Interviewer: The target is the SAM domain of mouse ephrin type-A receptor 8: NGDLTVGDWLDSIRMGRYRDHFAAGGYSSLGMVLRMNAQDVRALGITLMGHQKKILGSIQTMRAQ

The starting design is an 80-residue minibinder: MSEIEIKIAEIMEKLIDILDEIQKYAKKLGESLTEVSNDMDKAGNLKPTADDKEELYKYLKKLYKKFLKKYEKLKKKAEQ

Structure prediction before any mutation:
């Protein structure tokens, strides 16, 4: 399959610095990422509010497509 | 992407960047982030559903001006 990885998605939104945070949370596929809510994003240990909101916003955009 | 969609994406990136700067100074000063967090949540909720992208862009520019004023106030206060 040519499916986009979690890491590739993070790079596409310039959040590649959080690859290890998503891996530590067990988010190994975009399918799992698409089901995350705001609380799940905060639980990854991402402390910058703008980054949290950018990540959640990208997830919400992907769901709407 | 259309020209207006590019502008919206660019102003959203500016909002995200300035929000992180506001957070940095607000934490140093012990000031609340509730208002800016709520404002940013509202902006994020409007982006995927907006039918009038020109009106959305005008709203986001106004929000960026609000955040910039907040940032400048906090930065000045933190540097005193």
């Amino acid at each position: 399959n040519g499916d986009l990885t979690v890491g590739d998605w993070l790079d596409s939104i310039r959040m590649g610095r959080y690859r290890d945070h998503f891996a530590a949370g067990g988010y190994s596929s975009l399918g799992m990422v698409l089901r995350m809510n705001a609380q799940d994003v905060r639980a990854l240990g991402i402390t910058l509010m703008g980054h949290q909101k950018k990540i959640l916003g990208s997830i919400q955009t992907m769901r709407a497509q | 992407m259309s020209e207006i969609e590019i502008k919206i994406a660019e102003i959203m990136e500016k909002l995200i960047d300035i929000l992180d700067e506001i957070q940095k100074y607000a934490k140093k000063l012990g000031e609340s982030l509730t208002e800016v967090s709520n404002d940013m949540d509202k902006a994020g909720n409007l982006k995927p559903t907006a039918d009038d992208k020109e009106e959305l862009y005008k709203y986001l520019k106004k929000l960026y001006k609000k955040f910039l004023k907040k940032y400048e106030k906090l930065k000045k206060k933190a540097e005193q």

How does it sit on the target?

Designer: It uses two helices. On helix 1, the binder's Glu13, Ile16, Leu19, Asp20 and Gln23 follow the target from a loop at Thr47 and Leu48 into the helix carrying Met49 to Lys54. On helix 2, the binder's Leu33, Ser37, Met40 and Asp41 gather around target Met49 and Lys53. All structures and binding effects here are computed predictions, with no experimental measurement behind them.

Interviewer: Binder Asp20 rests against target Leu48 and hydrogen-bonds to His51 and the Gly50 backbone. D20Y: keep or toss?

Designer: Toss; predicted binding worsens. The mutant has no reliable pose, so I can only infer that tyrosine is too bulky for a spot suited to a short polar group. The start remains our reference, the best design so far.

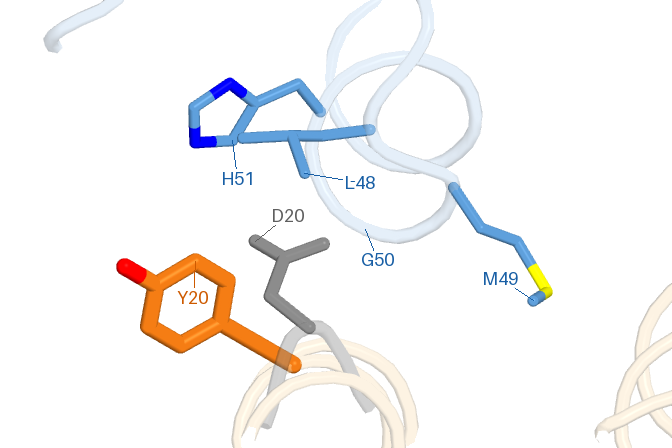
D20Y beside target Leu48, Met49, Gly50 and His51, with the old side chain gray, the new one orange and target residues blue. Here and below, any dashes link polar atoms that lie close in one sampled model; the text counts only contacts that most of the models share.

Interviewer: Ile16, on binder helix 1, lies against target Gly50 and Lys54. Is I16F a neutral change?

Designer: No, it's predicted to be highly beneficial, and becomes the reference. Phenylalanine keeps both contacts and reaches target Lys53, while binder Asp20 gains a hydrogen bond to the target's Met49 backbone. Glycine has no side chain, so the ring probably fills open space above it, between the lysines' hydrocarbon stems.

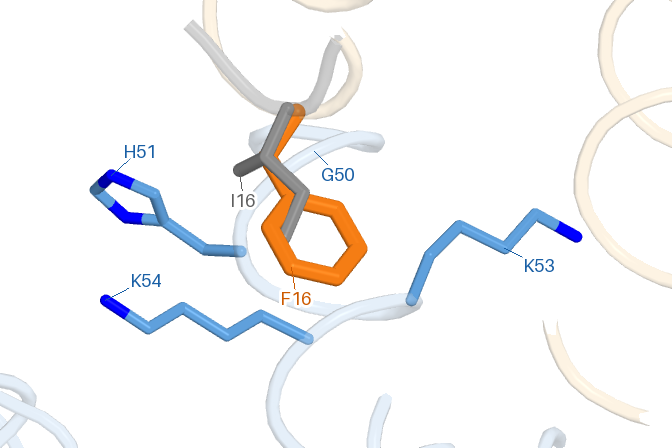
I16F with target Gly50, His51, Lys53 and Lys54.

Interviewer: Met40, on binder helix 2, leans on target Lys53. Is M40G a gain or a loss?

Designer: A large loss, by the prediction. Glycine hardly reaches the lysine. The mutation likely costs both nonpolar packing and helix stability, since glycine makes a backbone more flexible.

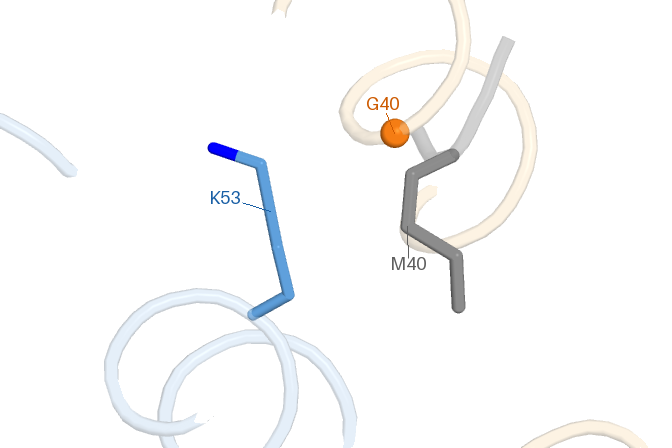
M40G with target Lys53.

Interviewer: Binder Leu19 covers target Met49 and Gly50. True or false: L19S changes binding very little.

Designer: False; computed binding deteriorates sharply. Serine only grazes those residues, and a new contact between binder Val36 and target Met49 doesn't compensate. This patch seems to need a substantial hydrophobic side chain.

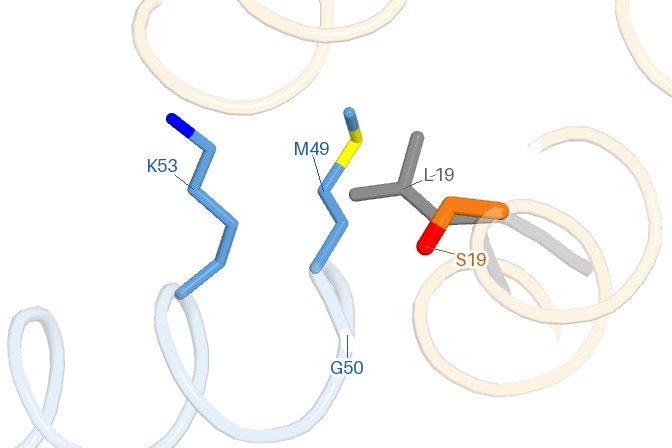
L19S with target Met49, Gly50 and Lys53.

Interviewer: Binder Phe16 sits against target Gly50, Lys53 and Lys54. F16R: keep or toss?

Designer: Toss; modelled binding is far worse, with no dependable placement on the target. Arginine would put a positive charge between two lysines while giving up the ring's packing, which plausibly explains it.

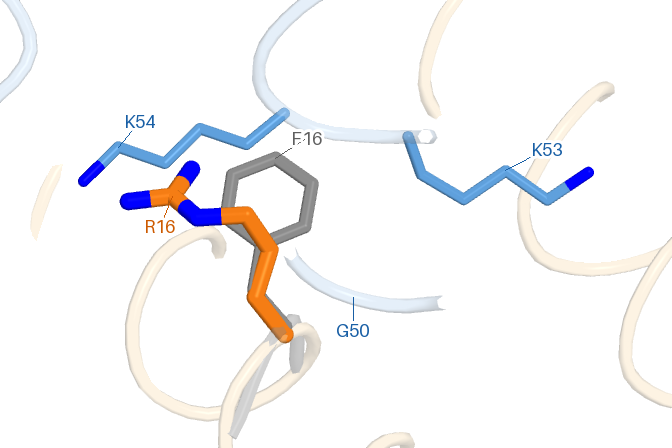
F16R overlaid on the earlier design's pose, with target Gly50, Lys53 and Lys54.

Interviewer: In the reference, binder Asp20 touches target Leu48 and hydrogen-bonds to the backbone of Met49 and Gly50. Is D20N neutral?

Designer: No, it's predicted to be beneficial, so the reference is now I16F/D20N. Asparagine keeps the Leu48 contact and the Gly50 bond but loses the Met49 bond, so contacts alone don't explain the gain. Perhaps a neutral amide of similar shape is easier to bury than a charged carboxylate.

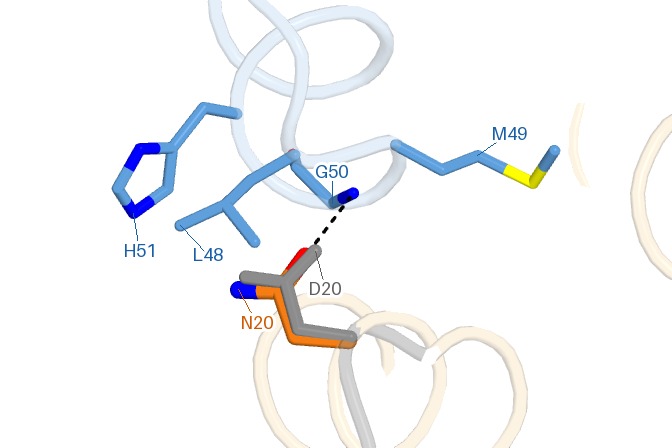
D20N with target Leu48, Met49, Gly50 and His51.

Interviewer: Gly44, on binder helix 2, just brushes target Gln60. Is G44I a gain or a loss?

Designer: Seemingly neither; the prediction is a wash. Isoleucine meets target Lys53, Gly57 and Gln60, yet the added contact brings no clear benefit. The reference keeps glycine.

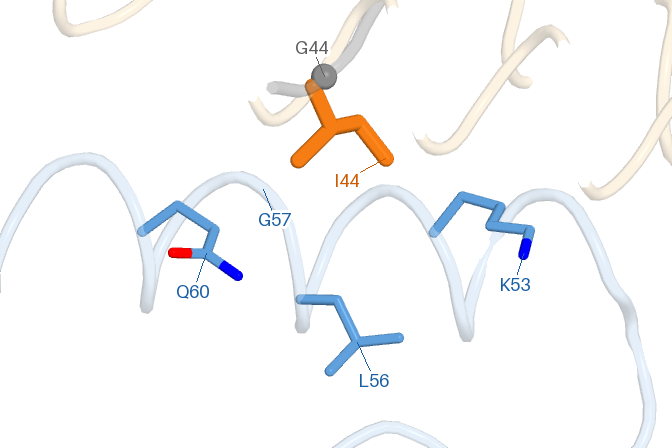
G44I with target Lys53, Leu56, Gly57 and Gln60.

Interviewer: Further along that helix, binder Lys47 makes glancing contact with target Thr61. True or false: K47Q changes binding very little.

Designer: True, as modelled. Glutamine finds no lasting partner on the target, and the lysine probably contributes little to begin with. The reference stands.

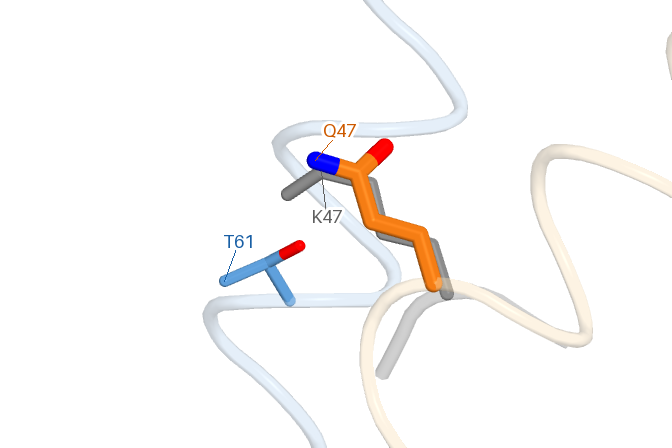
K47Q with target Thr61.

Interviewer: Binder Asn20 lies against target Leu48 and bonds to the Gly50 backbone. N20W: keep or toss?

Designer: Toss; expected binding falls steeply. No trustworthy pose emerges. Tryptophan's large ring probably cannot fit where the target's loop turns into helix, and it cannot reproduce the amide's hydrogen-bond geometry.

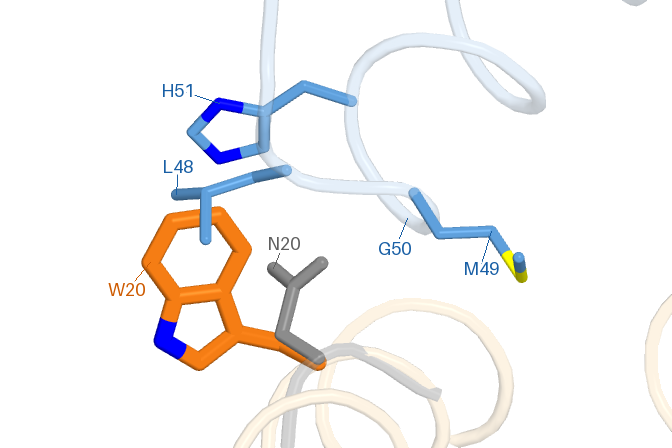
N20W overlaid on the earlier design's pose, with target Leu48, Met49, Gly50 and His51.

Interviewer: Asn45, on binder helix 2, hydrogen-bonds to target Gln60. Is N45K neutral?

Designer: Yes, neutral in the prediction, and it isn't carried forward. Lysine loses the bond and makes no stable contact in its place. A hydrogen bond at the rim may be worth little because water can satisfy the same groups.

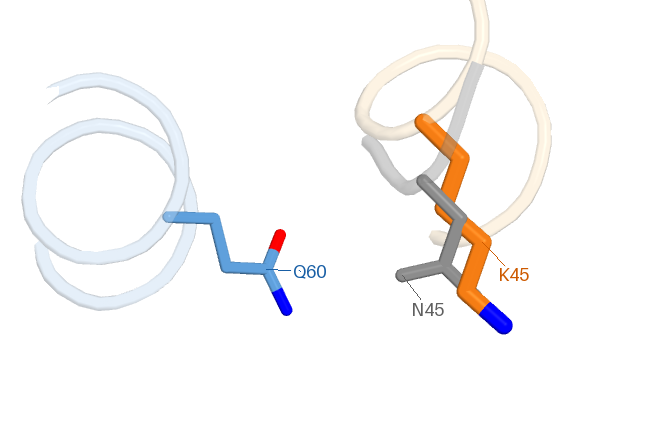
N45K with target Gln60.

Interviewer: Back at binder Asn20, with its hold on target Leu48 and the Gly50 backbone, is N20Y a gain or a loss?

Designer: A heavy predicted loss. The binder's placement becomes uncertain, just as when tyrosine replaces aspartate here. That suggests the ring itself is the trouble, whichever short residue it displaces.

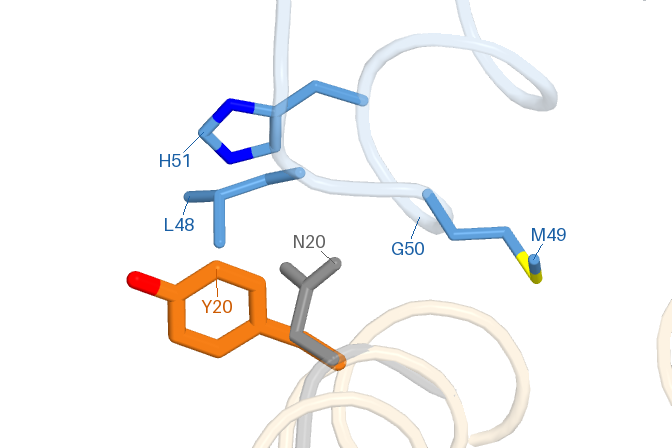
N20Y overlaid on the earlier design's pose, with target Leu48, Met49, Gly50 and His51.

Interviewer: Lys27, on binder helix 1, skims Thr47 in the target's loop. True or false: K27S changes binding very little.

Designer: True; computed binding is about the same, and the reference is unchanged. Serine has no persistent contact with the target, so this position appears to lie outside the working interface.

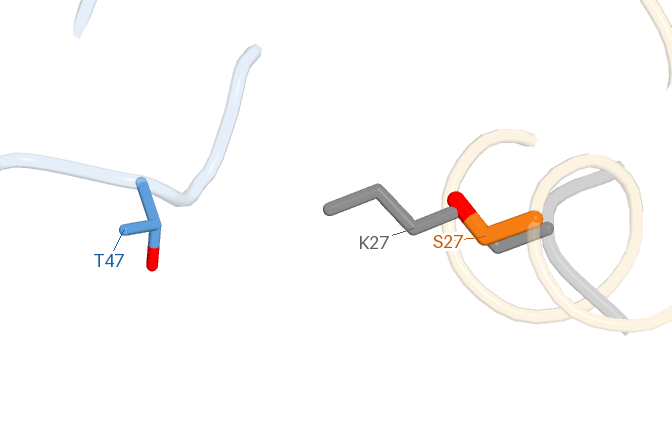
K27S with target Thr47.

Interviewer: N20M puts a flexible side chain where the binder's amide meets target Leu48 and Gly50. Keep or toss?

Designer: Toss; predicted binding worsens greatly, and the mutant has no convincing pose. Methionine is longer and lacks the amide, so avoiding a ring apparently isn't enough. The site seems to want a short side chain that hydrogen-bonds to the target backbone.

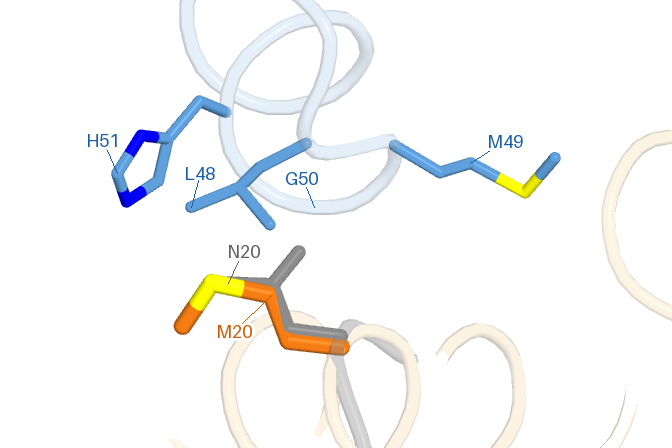
N20M overlaid on the earlier design's pose, with target Leu48, Met49, Gly50 and His51.

Interviewer: Glu13, on binder helix 1, forms a salt bridge with target Lys54. Is E13D neutral?

Designer: Yes, it's modelled as neutral. Aspartate is one carbon shorter but still makes the salt bridge, suggesting that exact reach matters little while the charge is there. Glutamate stays in the reference.

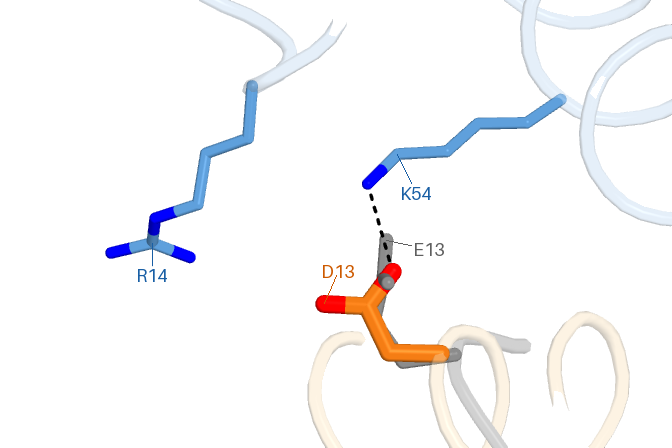
E13D with target Arg14 and Lys54.

Interviewer: Pro48, on binder helix 2, only lightly touches target Gln60, Thr61 and Ala64. Is P48R a gain or a loss?

Designer: A predicted gain, making I16F/D20N/P48R the reference. Arginine settles against target Gln60 and Thr61 and hydrogen-bonds to Gln60. The closer packing may help, as may removing proline, which fits poorly within helices.

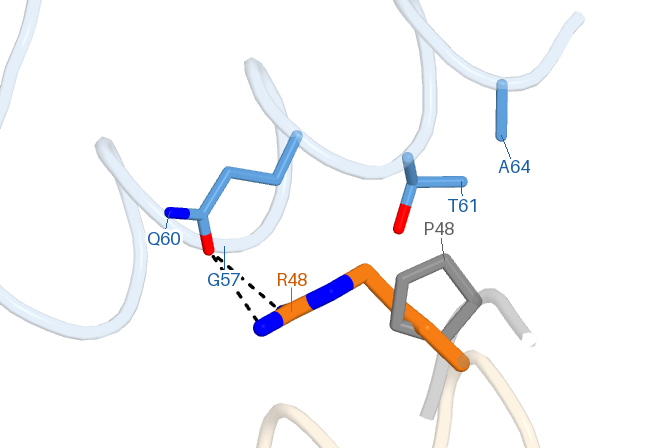
P48R with target Gly57, Gln60, Thr61 and Ala64.

Interviewer: In this reference, binder Glu13 has salt bridges to both Arg14 and Lys54 of the target. True or false: E13F changes binding very little.

Designer: False; expected binding deteriorates badly. Phenylalanine touches both residues but cannot form either salt bridge. Since aspartate is tolerated here, negative charge is probably what counts.

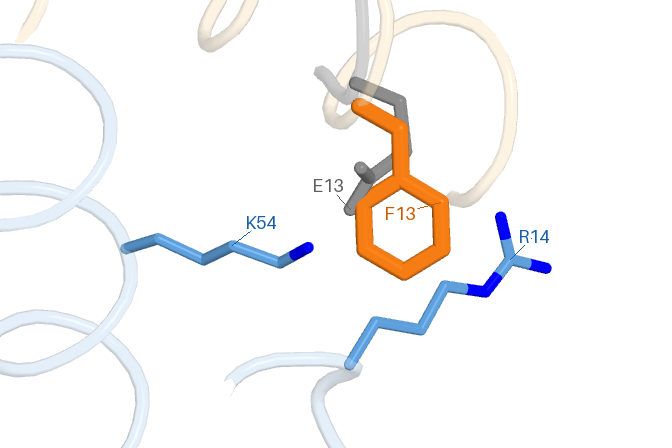
E13F with target Arg14 and Lys54.

Interviewer: Binder Arg48 lies along target Gln60 and Thr61, with a hydrogen bond to Gln60. R48I: keep or toss?

Designer: Either. Predicted binding is essentially unaffected, so arginine stays. Isoleucine keeps the packing without the hydrogen bond. The advantage over proline therefore likely comes from packing or a better backbone, though these mutants don't separate the two.

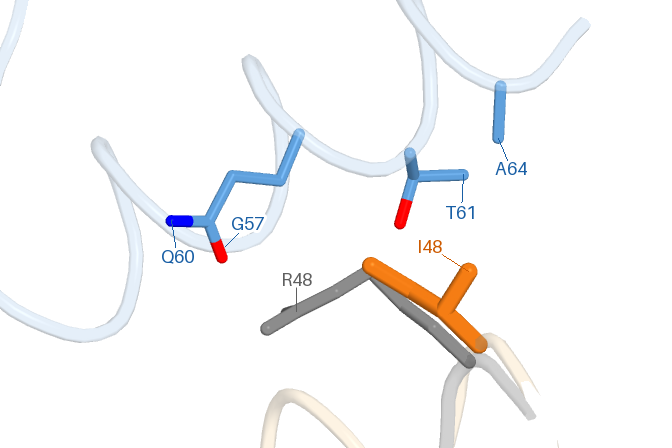
R48I with target Gly57, Gln60, Thr61 and Ala64.

Interviewer: Binder Leu19 still presses against target Met49 and Gly50. Is L19E neutral?

Designer: No, it's predicted to be severely detrimental, and no pose can be trusted. Glutamate would bury a charge against a nonpolar patch. Together with the serine mutant, that points to a need for hydrophobic packing here.

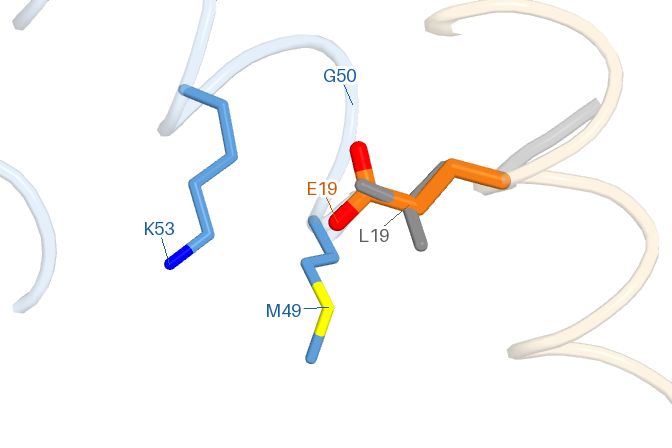
L19E overlaid on the earlier design's pose, with target Met49, Gly50 and Lys53.

Interviewer: Which design comes out best overall?

Designer: I16F/D20N/P48R, which has a confidently modelled interface and is predicted to bind far better than the start. Its sequence is: MSEIEIKIAEIMEKLFDILNEIQKYAKKLGESLTEVSNDMDKAGNLKRTADDKEELYKYLKKLYKKFLKKYEKLKKKAEQ

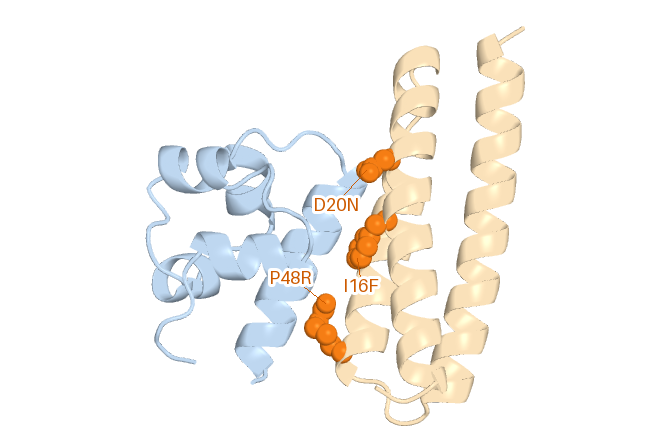
The whole final complex, with the target pale blue, the binder pale orange and the side chains that differ from the start as orange spheres.

Interviewer: What does this target want from a binder?

Designer: The predictions favor close nonpolar cover over target Met49, Gly50 and the stems of Lys53 and Lys54. On the binder, that means an aromatic ring like phenylalanine at 16, a hydrophobe like leucine at 19 and methionine's reach at 40. They also favor a short hydrogen-bonding residue at 20, asparagine ahead of aspartate, and an acid at 13 facing target Arg14 and Lys54. At binder position 48, arginine does better than proline, and isoleucine serves about as well as arginine.

The binder's Gln23, Leu33, Ser37 and Asp41 complete the interface with hydrogen bonds, packing on target Met49 and a salt bridge to target Lys53, though no mutant tests their importance. The mutations at binder positions 27, 44, 45 and 47 make little predicted difference, even when they add contacts.

The changes to avoid in the binder, by these predictions, are long or bulky side chains at 20, a positive charge at 16, small polar or acidic residues at 19, glycine at 40, and trading the charge at 13 for a hydrophobic ring.